Exploring a minibinder interface on an N-acetyltransferase

The starting design is a 66-residue minibinder whose two helices lie against a loop-rich patch on an N-acetyltransferase from Actinomycetes. All the structures and binding outcomes here come from computer models of the pair, not from measurements.

Target sequence: MTWYDRPTLVGEHVRLEPLSVDHAEGLLDAGKDPDIWTWLSLRQPRTPAEARTMVETILADPDRRAWAQVDPVTGEVAGTTSFYDIDPVHRGLYVGYTWIGARWQRTALNRAAKLLLLTRAFEELGAHRVGWHTDGLNERSQRAIERLGATREGVLRSHRIRPDGTLRDTVVYSMTAAEWPAVKARLRA

Starting binder: SDELRTVYQQYERLRKRLKRAKQELAEKMQSGDVPEEEIRATFRQALAIFRELQDAAAEYIELAEQ

Co-folded model of the target and the binder:
Amino acid sequence: MTWYDRPTLVGEHVRLEPLSVDHAEGLLDAGKDPDIWTWLSLRQPRTPAEARTMVETILADPDRRAWAQVDPVTGEVAGTTSFYDIDPVHRGLYVGYTWIGARWQRTALNRAAKLLLLTRAFEELGAHRVGWHTDGLNERSQRAIERLGATREGVLRSHRIRPDGTLRDTVVYSMTAAEWPAVKARLRA
Amino acid sequence: SDELRTVYQQYERLRKRLKRAKQELAEKMQSGDVPEEEIRATFRQALAIFRELQDAAAEYIELAEQ
């Protein structure tokens, strides 16, 4: 079914390749800054073997479709991003599990990746809605989602238990198909 | 139609089952004390539910286009 496909998506500032174990060592290198892992449920890999195991864990999730974010100039792996909670019946999905290596965090790469993913979701798949979940303490992620043009819908209080045992509030955002043309124009400007 | 409603309800039940299976898998992987064979069994269960879910989604979409 097309909703679960992971085509290569090509843009000017990023190539999104279907995640595979061949990306594992690149993700190990891109993810060497421990601050990247603060809000992620997976632990930072420290070895090539751990990075391969991390990728295999990601690929084992049947309702997650992950890409490697690749710098099209150097060919380096810069990070990863995913569709998840994919709903072809209600025509919705979430974007998340996104992290970007420190070298690329201040580049056009993230905006370019969102442009590619949201174009696929709204225009190719015909999604009615795209959602984001992020930790209530993760202000950087919240600001990035808001700058994208997503609408804050609310907070799921005490929604998850974090790896350290504390309770996570989850902030919920969405974007609708009706909003997408204006957002697309802004992302391309 | 009654057929479309039946497939919709099946799809919704499978989505809930998949969410529970994924949560169970995540908990077992975080525990560190669960045998690898049990983790693999839980993964196979989640994958089987997902395959049923894909079939139900495809059936729903086909019926809804009639």
């Amino acid at each position: 079914m097309t909703w679960y496909d992971r085509p290569t998506l090509v843009g000017e500032h990023v190539r999104l390749e279907p995640l595979s174990v061949d990306h594992a060592e690149g993700l190990l290198d891109a993810g060497k800054d421990p601050d990247i892992w603060t809000w992620l449920s997976l632990r930072q890999p420290r070895t090539p073997a751990e990075a391969r195991t991390m990728v295999e864990t990601i690929l084992a999730d049947p309702d997650r479709r992950a890409w490697a974010q690749v710098d099209p100039v150097t060919g380096e792996v810069a990070g990863t991003t995913s569709f998840y909670d994919i709903d072809p019946v209600h025509r919705g999905l979430y974007v998340g599990y996104t992290w970007i290596g420190a070298r690329w965090q201040r580049t056009a790469l993230n905006r370019a990746a969102k442009l590619l993913l949201l174009t696929r979701a709204f225009e190719e798949l015909g999604a009615h809605r795209v959602g984001w979940h992020t930790d209530g303490l993760n202000e950087r992620s919240q600001r990035a989602i808001e700058r994208l043009g997503a609408t804050r819908e609310g907070v799921l209080r005490s929604h998850r238990i974090r790896p350290d045992g504390t309770l996570r509030d989850t902030v919920v955002y969405s974007m609708t198909a009706a909003e997408w043309p204006a957002v697309k124009a802004r992302l391309r400007a | 139609s009654d057929e479309l409603r039946t497939v919709y309800q099946q799809y919704e039940r499978l989505r809930k089952r998949l969410k529970r299976a994924k949560q169970e898998l995540a908990e077992k992987m975080q525990s560190g004390d669960v045998p690898e064979e049990e983790i693999r069994a839980t993964f196979r269960q989640a994958l089987a539910i997902f395959r049923e879910l894909q079939d139900a989604a495809a059936e729903y979409i086909e019926l809804a286009e009639q």

Along the binder's first helix, Y8, Y11, E12 and R15 meet the target loop running from D85 to H90, while L18 and K22 face the acidic stretch at target D61 to D63. On the second helix, F43 rests on target A60, F50 on Y4 and P62, and Q54 on Y4. Farther along, binder A57, Y60 and I61 lie against target M1, V89 and P88, respectively. Each variant is compared with the parent sequence, meaning the best design up to that point.

What happens with F50->L and A58->R, both on the second helix? The predicted effect is negative, and the variant cannot be placed reliably on the target. Leucine may cover target Y4 and P62 less well than the phenyl ring does, but arginine also arrives where alanine just grazed target M1, so either replacement could be responsible.

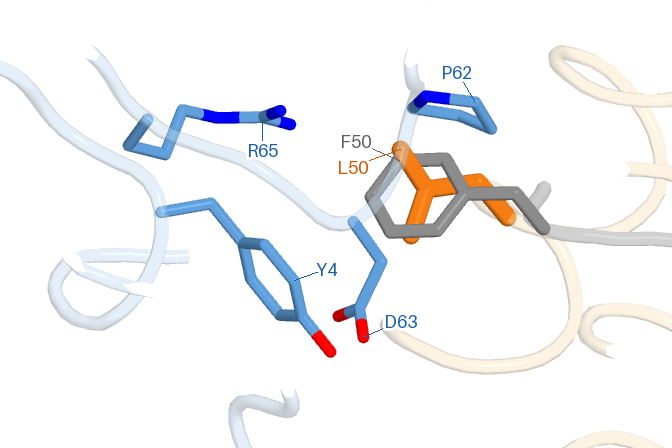
F50->L near target Y4, P62, D63 and R65, with the old side chain in gray, the new one in orange and target residues in blue. Throughout, dashed lines are the polar contacts of just the one model drawn; the text goes by what most predictions agree on, which may be fewer bonds.

How does M29->L, on the first helix, fare? It scores above the parent sequence and is carried forward. Methionine and leucine both only brush target T57, so the contacts offer no explanation for the gain.

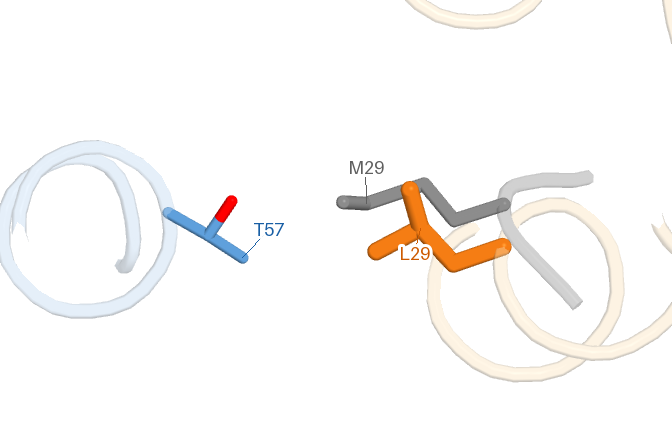
M29->L beside target T57.

What about L18->N, Q30->R and F50->Y together? The calculation strongly disfavors them and finds no dependable binding arrangement. In the parent, L18 leans on target D63, F50 covers Y4 and P62, and Q30 skims S41 and P163. Two nonpolar contact residues become more polar at once, which may be costly, though their effects cannot be separated.

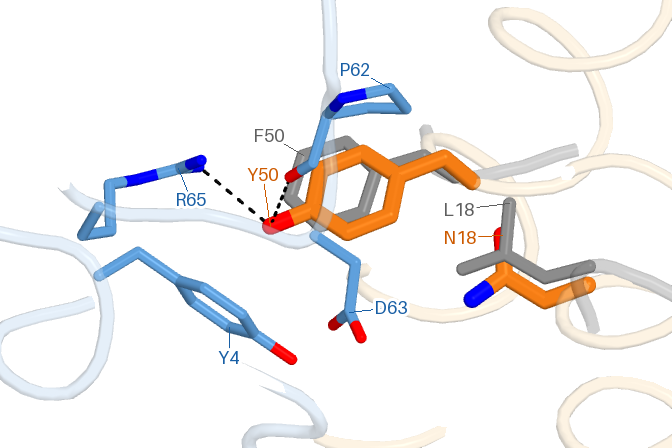
F50->Y and L18->N with target Y4, P62, D63 and R65.

What does A26->F do on the first helix? This variant scores below the parent. The alanine has no consistent partner, and the ring reaches target S41, but binder Y8 loses its contact with target V89 and its hydrogen bond to H90. The added bulk may shift the helix at the expense of its other end.

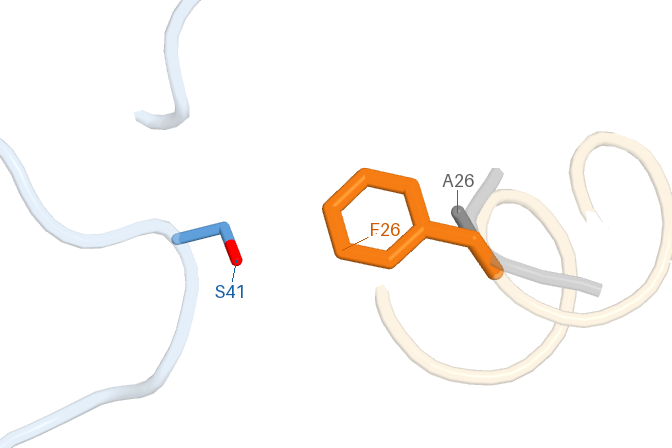
A26->F next to target S41.

And if A26->F comes with F43->K and Q54->V? The predicted effect is strongly positive, and all three enter the parent sequence. F26 now rests on target L42, K43 largely withdraws from A60, and binder L25 settles against A60 instead. V54 keeps the contact with target Y4, using a compact nonpolar group suited to an aromatic neighbor. Binder E12 loses its hydrogen bond to target H90, and binder K19 a salt bridge to D85. Since A26->F alone is disfavored, its companions evidently matter, perhaps by letting the helices seat differently, but neither is tested alone.

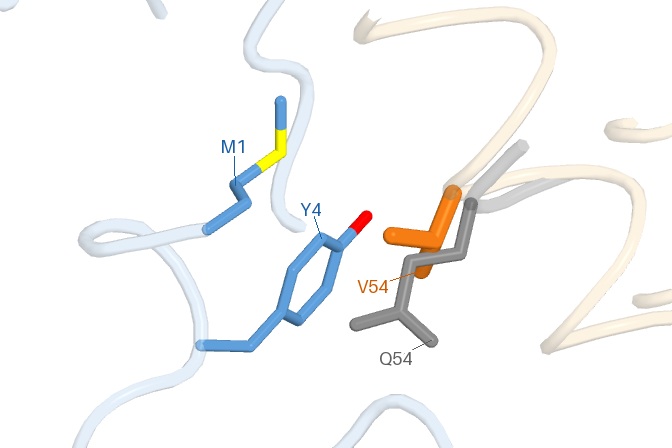
Q54->V with target M1 and Y4.

How does the design respond to Y60->G, late in the second helix? The calculation disfavors it. Tyrosine lies against target V89, and glycine has no side chain to do so. Binder Y8 also lets go of target H90, although E12 regains its hydrogen bond there. Lost nonpolar contact and glycine's poor fit in helices are both plausible causes.

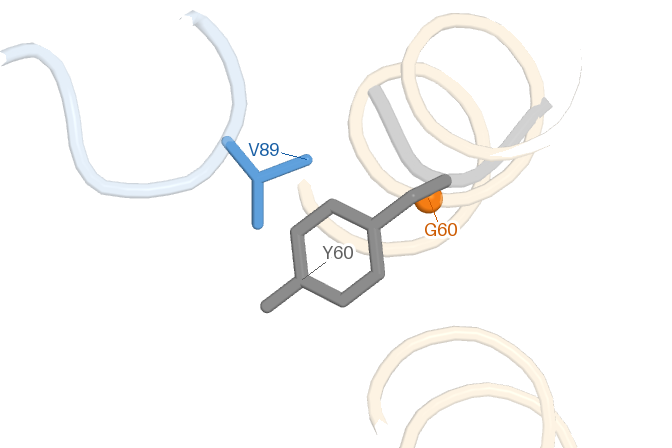
Y60->G opposite target V89.

Does L18->M make a difference? The variant scores about level with the parent, so leucine stays. The contact moves from target D63 to the adjacent P62, suggesting that either nonpolar side chain can fill this space.

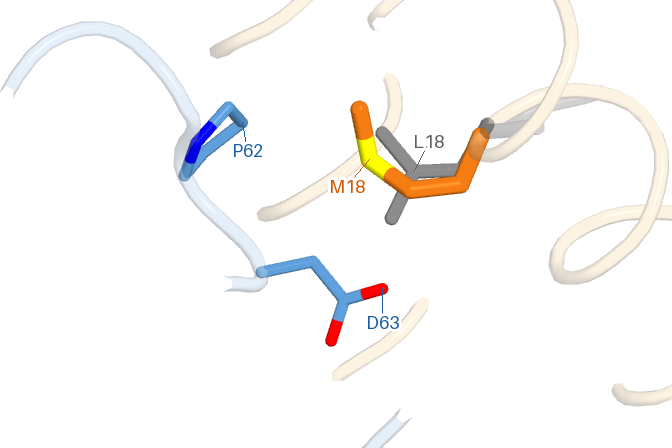
L18->M with target P62 and D63.

What comes of combining Y11->M, L47->M and A58->Y? The result falls far below the parent. M47 gains a firmer contact with target P62, and Y58 lies against M1 and P88. However, M11 keeps only target V89, giving up the tyrosine's hydrogen bond and packing with D87, and binder R15 stops leaning on D87 too. The new nonpolar contacts may be poor compensation, though no single replacement can be blamed.

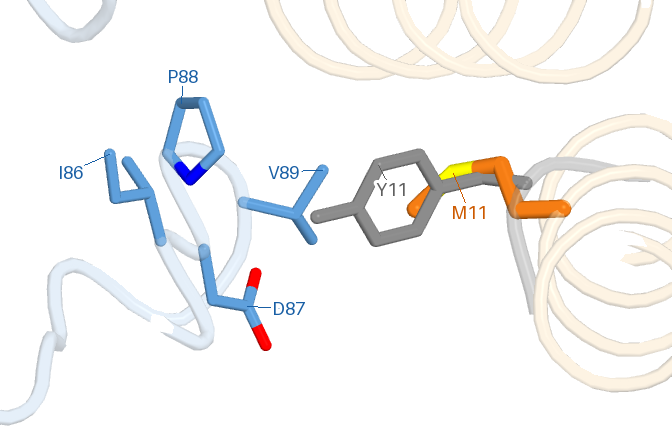
Y11->M with target I86, D87, P88 and V89.

What about Y11->I, L18->V and K22->H, all along the first helix? The predicted effect is strongly negative, and the modeled placement is uncertain. Isoleucine cannot hydrogen bond to target D87, valine has less reach toward D63, and a mostly neutral histidine is a poor substitute in lysine's salt bridges with D61 and D63. Valine and isoleucine also suit helices less well. Any of these could contribute.

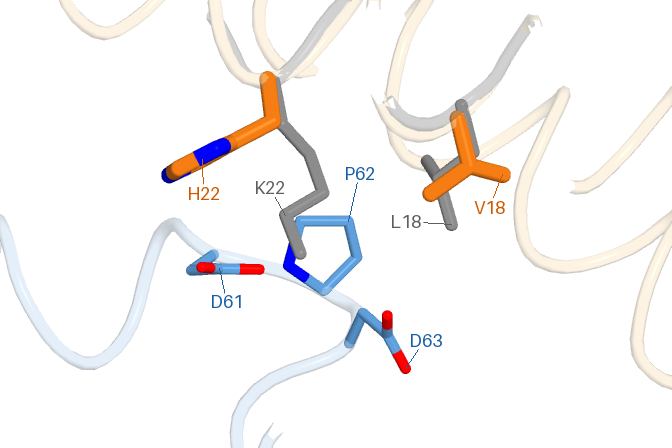
K22->H and L18->V with target D61, P62 and D63, the variant overlaid on the parent's pose.

How does Y11->N do by itself? It is strongly disfavored by the calculation. Asparagine still touches target V89 but loses D87, and binder Y8 loses its hydrogen bond to H90 as E12 picks one up. An amide can donate hydrogen bonds, but this one is probably too short to stand in for tyrosine.

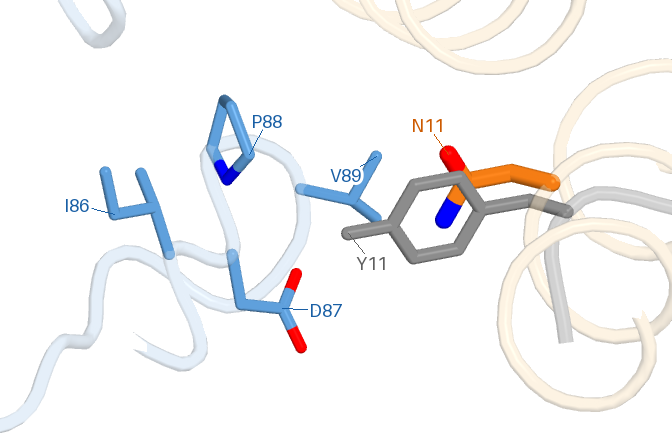
Y11->N with target I86, D87, P88 and V89.

What happens with R15->E, Q30->K and F50->Y? The variant scores far below the parent, with no trustworthy model of the complex. R15 normally forms a salt bridge with target D87 and a hydrogen bond to the backbone of I86. Glutamate would put negative charge beside that acidic loop, a likely penalty. Still, F50 at target Y4, P62 and D63 changes too, as does Q30 on the fringe of S41 to R43, so the cause is not isolated.

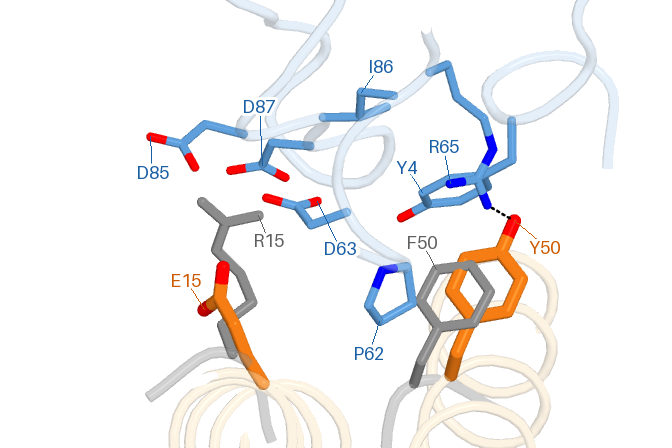
F50->Y and R15->E with target Y4, P62, D63, R65 and D85 to D87.

What is the effect of E12->M with E27->G? The calculation favors the pair, and both join the parent sequence. E12 sits close to the similarly charged target D87, whereas M12 is neutral and lightly touches H90. Position 27 has no lasting target contact either way. Binder F26 gains contact with target D61, while L25 leaves A60. Relief of charge repulsion is a reasonable explanation, although both glutamates go at once.

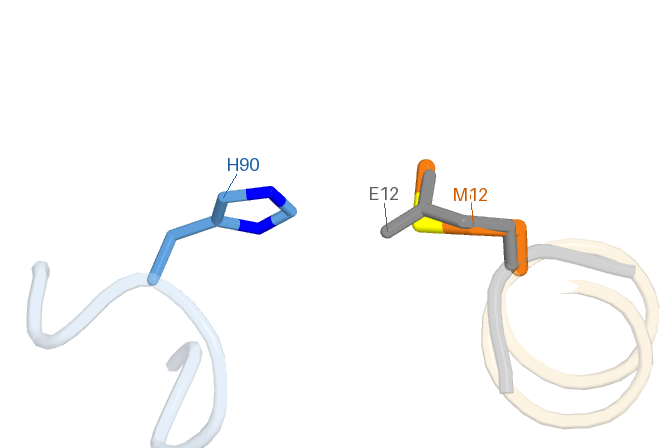
E12->M beside target H90.

How does F50->Y fare on its own? The predicted effect is strongly negative. The ring still lies on target Y4 and P62 and gains a hydrogen bond to R65, but it loses D63, and binder K22 comes away from P62. The hydroxyl may displace the ring or shed water at a cost the new bond does not repay. This replacement could also account for much of the drop in the earlier combinations containing it.

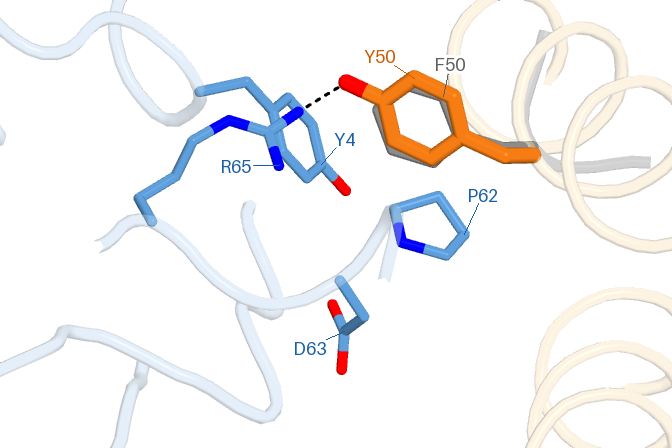
F50->Y with target Y4, P62, D63 and R65.

What does A46->L do on the second helix? The prediction is essentially unchanged, and alanine is kept. Leucine presses on target P62, which alanine only grazes, but binder K22 loses P62 and F50 loses D63. The larger side chain seems to trade contacts with its neighbors.

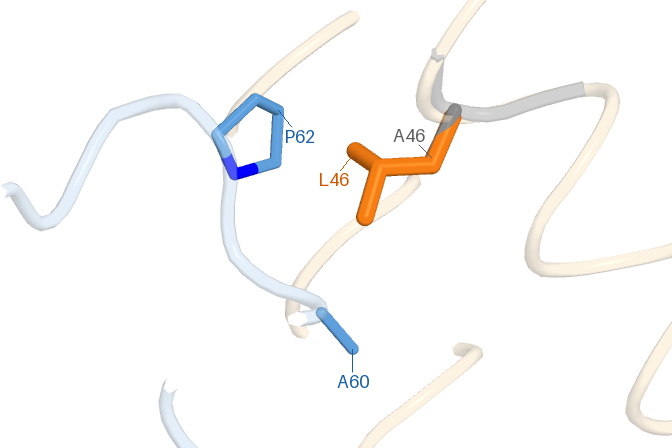
A46->L with target A60 and P62.

What about Y11->K? It scores far below the parent. Lysine might seem a natural partner for target D87, yet it contacts only V89. Binder R15 also loses its packing on D87 and its hydrogen bond to the I86 backbone, so positive charge alone appears insufficient at position 11.

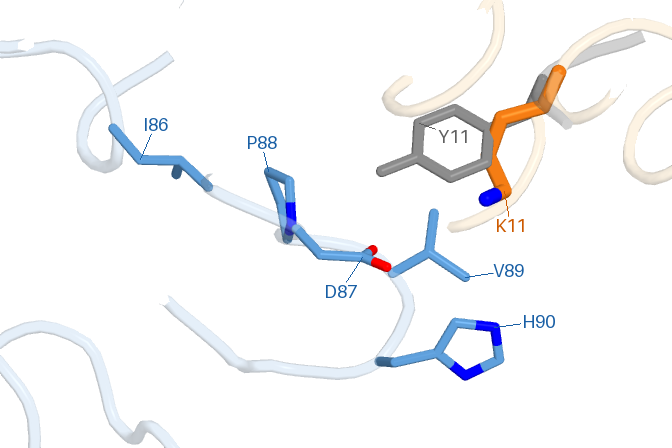
Y11->K with target I86 through H90.

Does A58->Q change the picture? Its predicted effect is neutral, and the parent stands. Glutamine makes fuller contact with target M1 than alanine does, but covering more of this chain end apparently adds little.

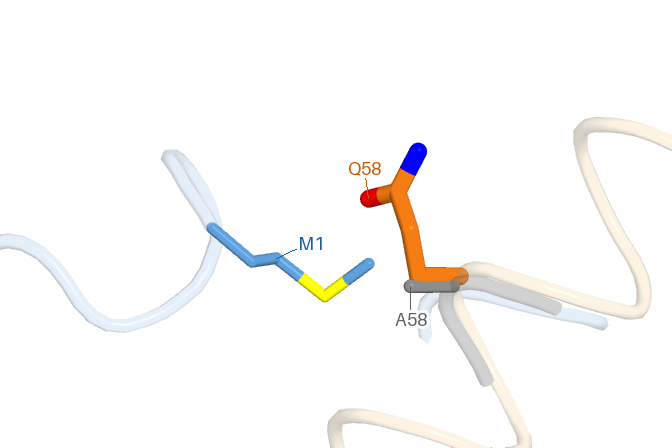
A58->Q next to target M1.

How does Y11->R compare with the parent? The calculation disfavors it, though less sharply than lysine. Arginine forms a salt bridge with target D87 and keeps V89, which may soften the loss. Yet binder R15 again loses its I86 hydrogen bond and D87 packing, and binder A57 leaves target M1. Tyrosine seems better able to engage D87 while leaving R15 in place.

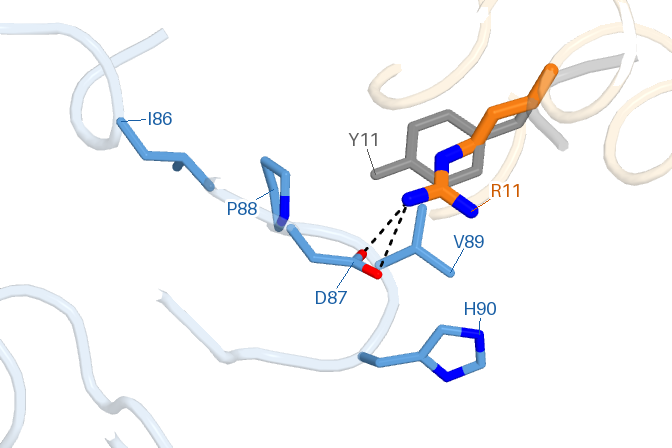
Y11->R with target I86 through H90.

The best design overall carries E12->M, A26->F, E27->G, M29->L, F43->K and Q54->V. It scores far above the starting design, and its interface is modeled with confidence.

Final binder: SDELRTVYQQYMRLRKRLKRAKQELFGKLQSGDVPEEEIRATKRQALAIFRELVDAAAEYIELAEQ

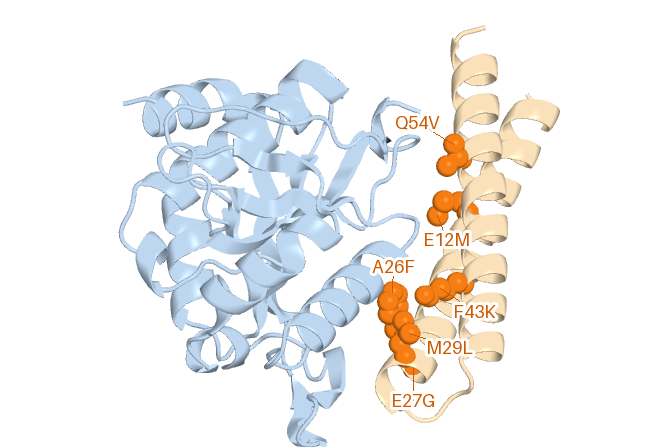
The whole final complex, with the target in pale blue, the binder in pale orange and side chains that differ from the start as orange spheres.

For this target, the predictions favor a binder that pairs its acidic loops with well-placed polar groups and covers the nearby nonpolar surface. Binder position 11 does best as tyrosine, which hydrogen bonds to target D87 while resting on V89. Positively charged R15 and K22 suit target D87 and D61/D63, respectively, although replacements there are tested only in combinations. Position 50 favors an unadorned phenyl ring against target Y4, P62 and D63.

Around these, the modeled interface uses binder Y8 at target V89 and H90, Y60 at V89, I61 at P88, V54 at Y4 and A57 at M1, with leucine or methionine acceptable at position 18. Binder F26 ends up against target T57, A60 and D61, but is favored only alongside other replacements. The calculations argue against replacing Y11, adding a hydroxyl at position 50 or putting glycine at 60, and they suggest keeping acidic side chains away from target D87. Extra contact from leucine at binder position 46 or glutamine at 58 brings no predicted benefit.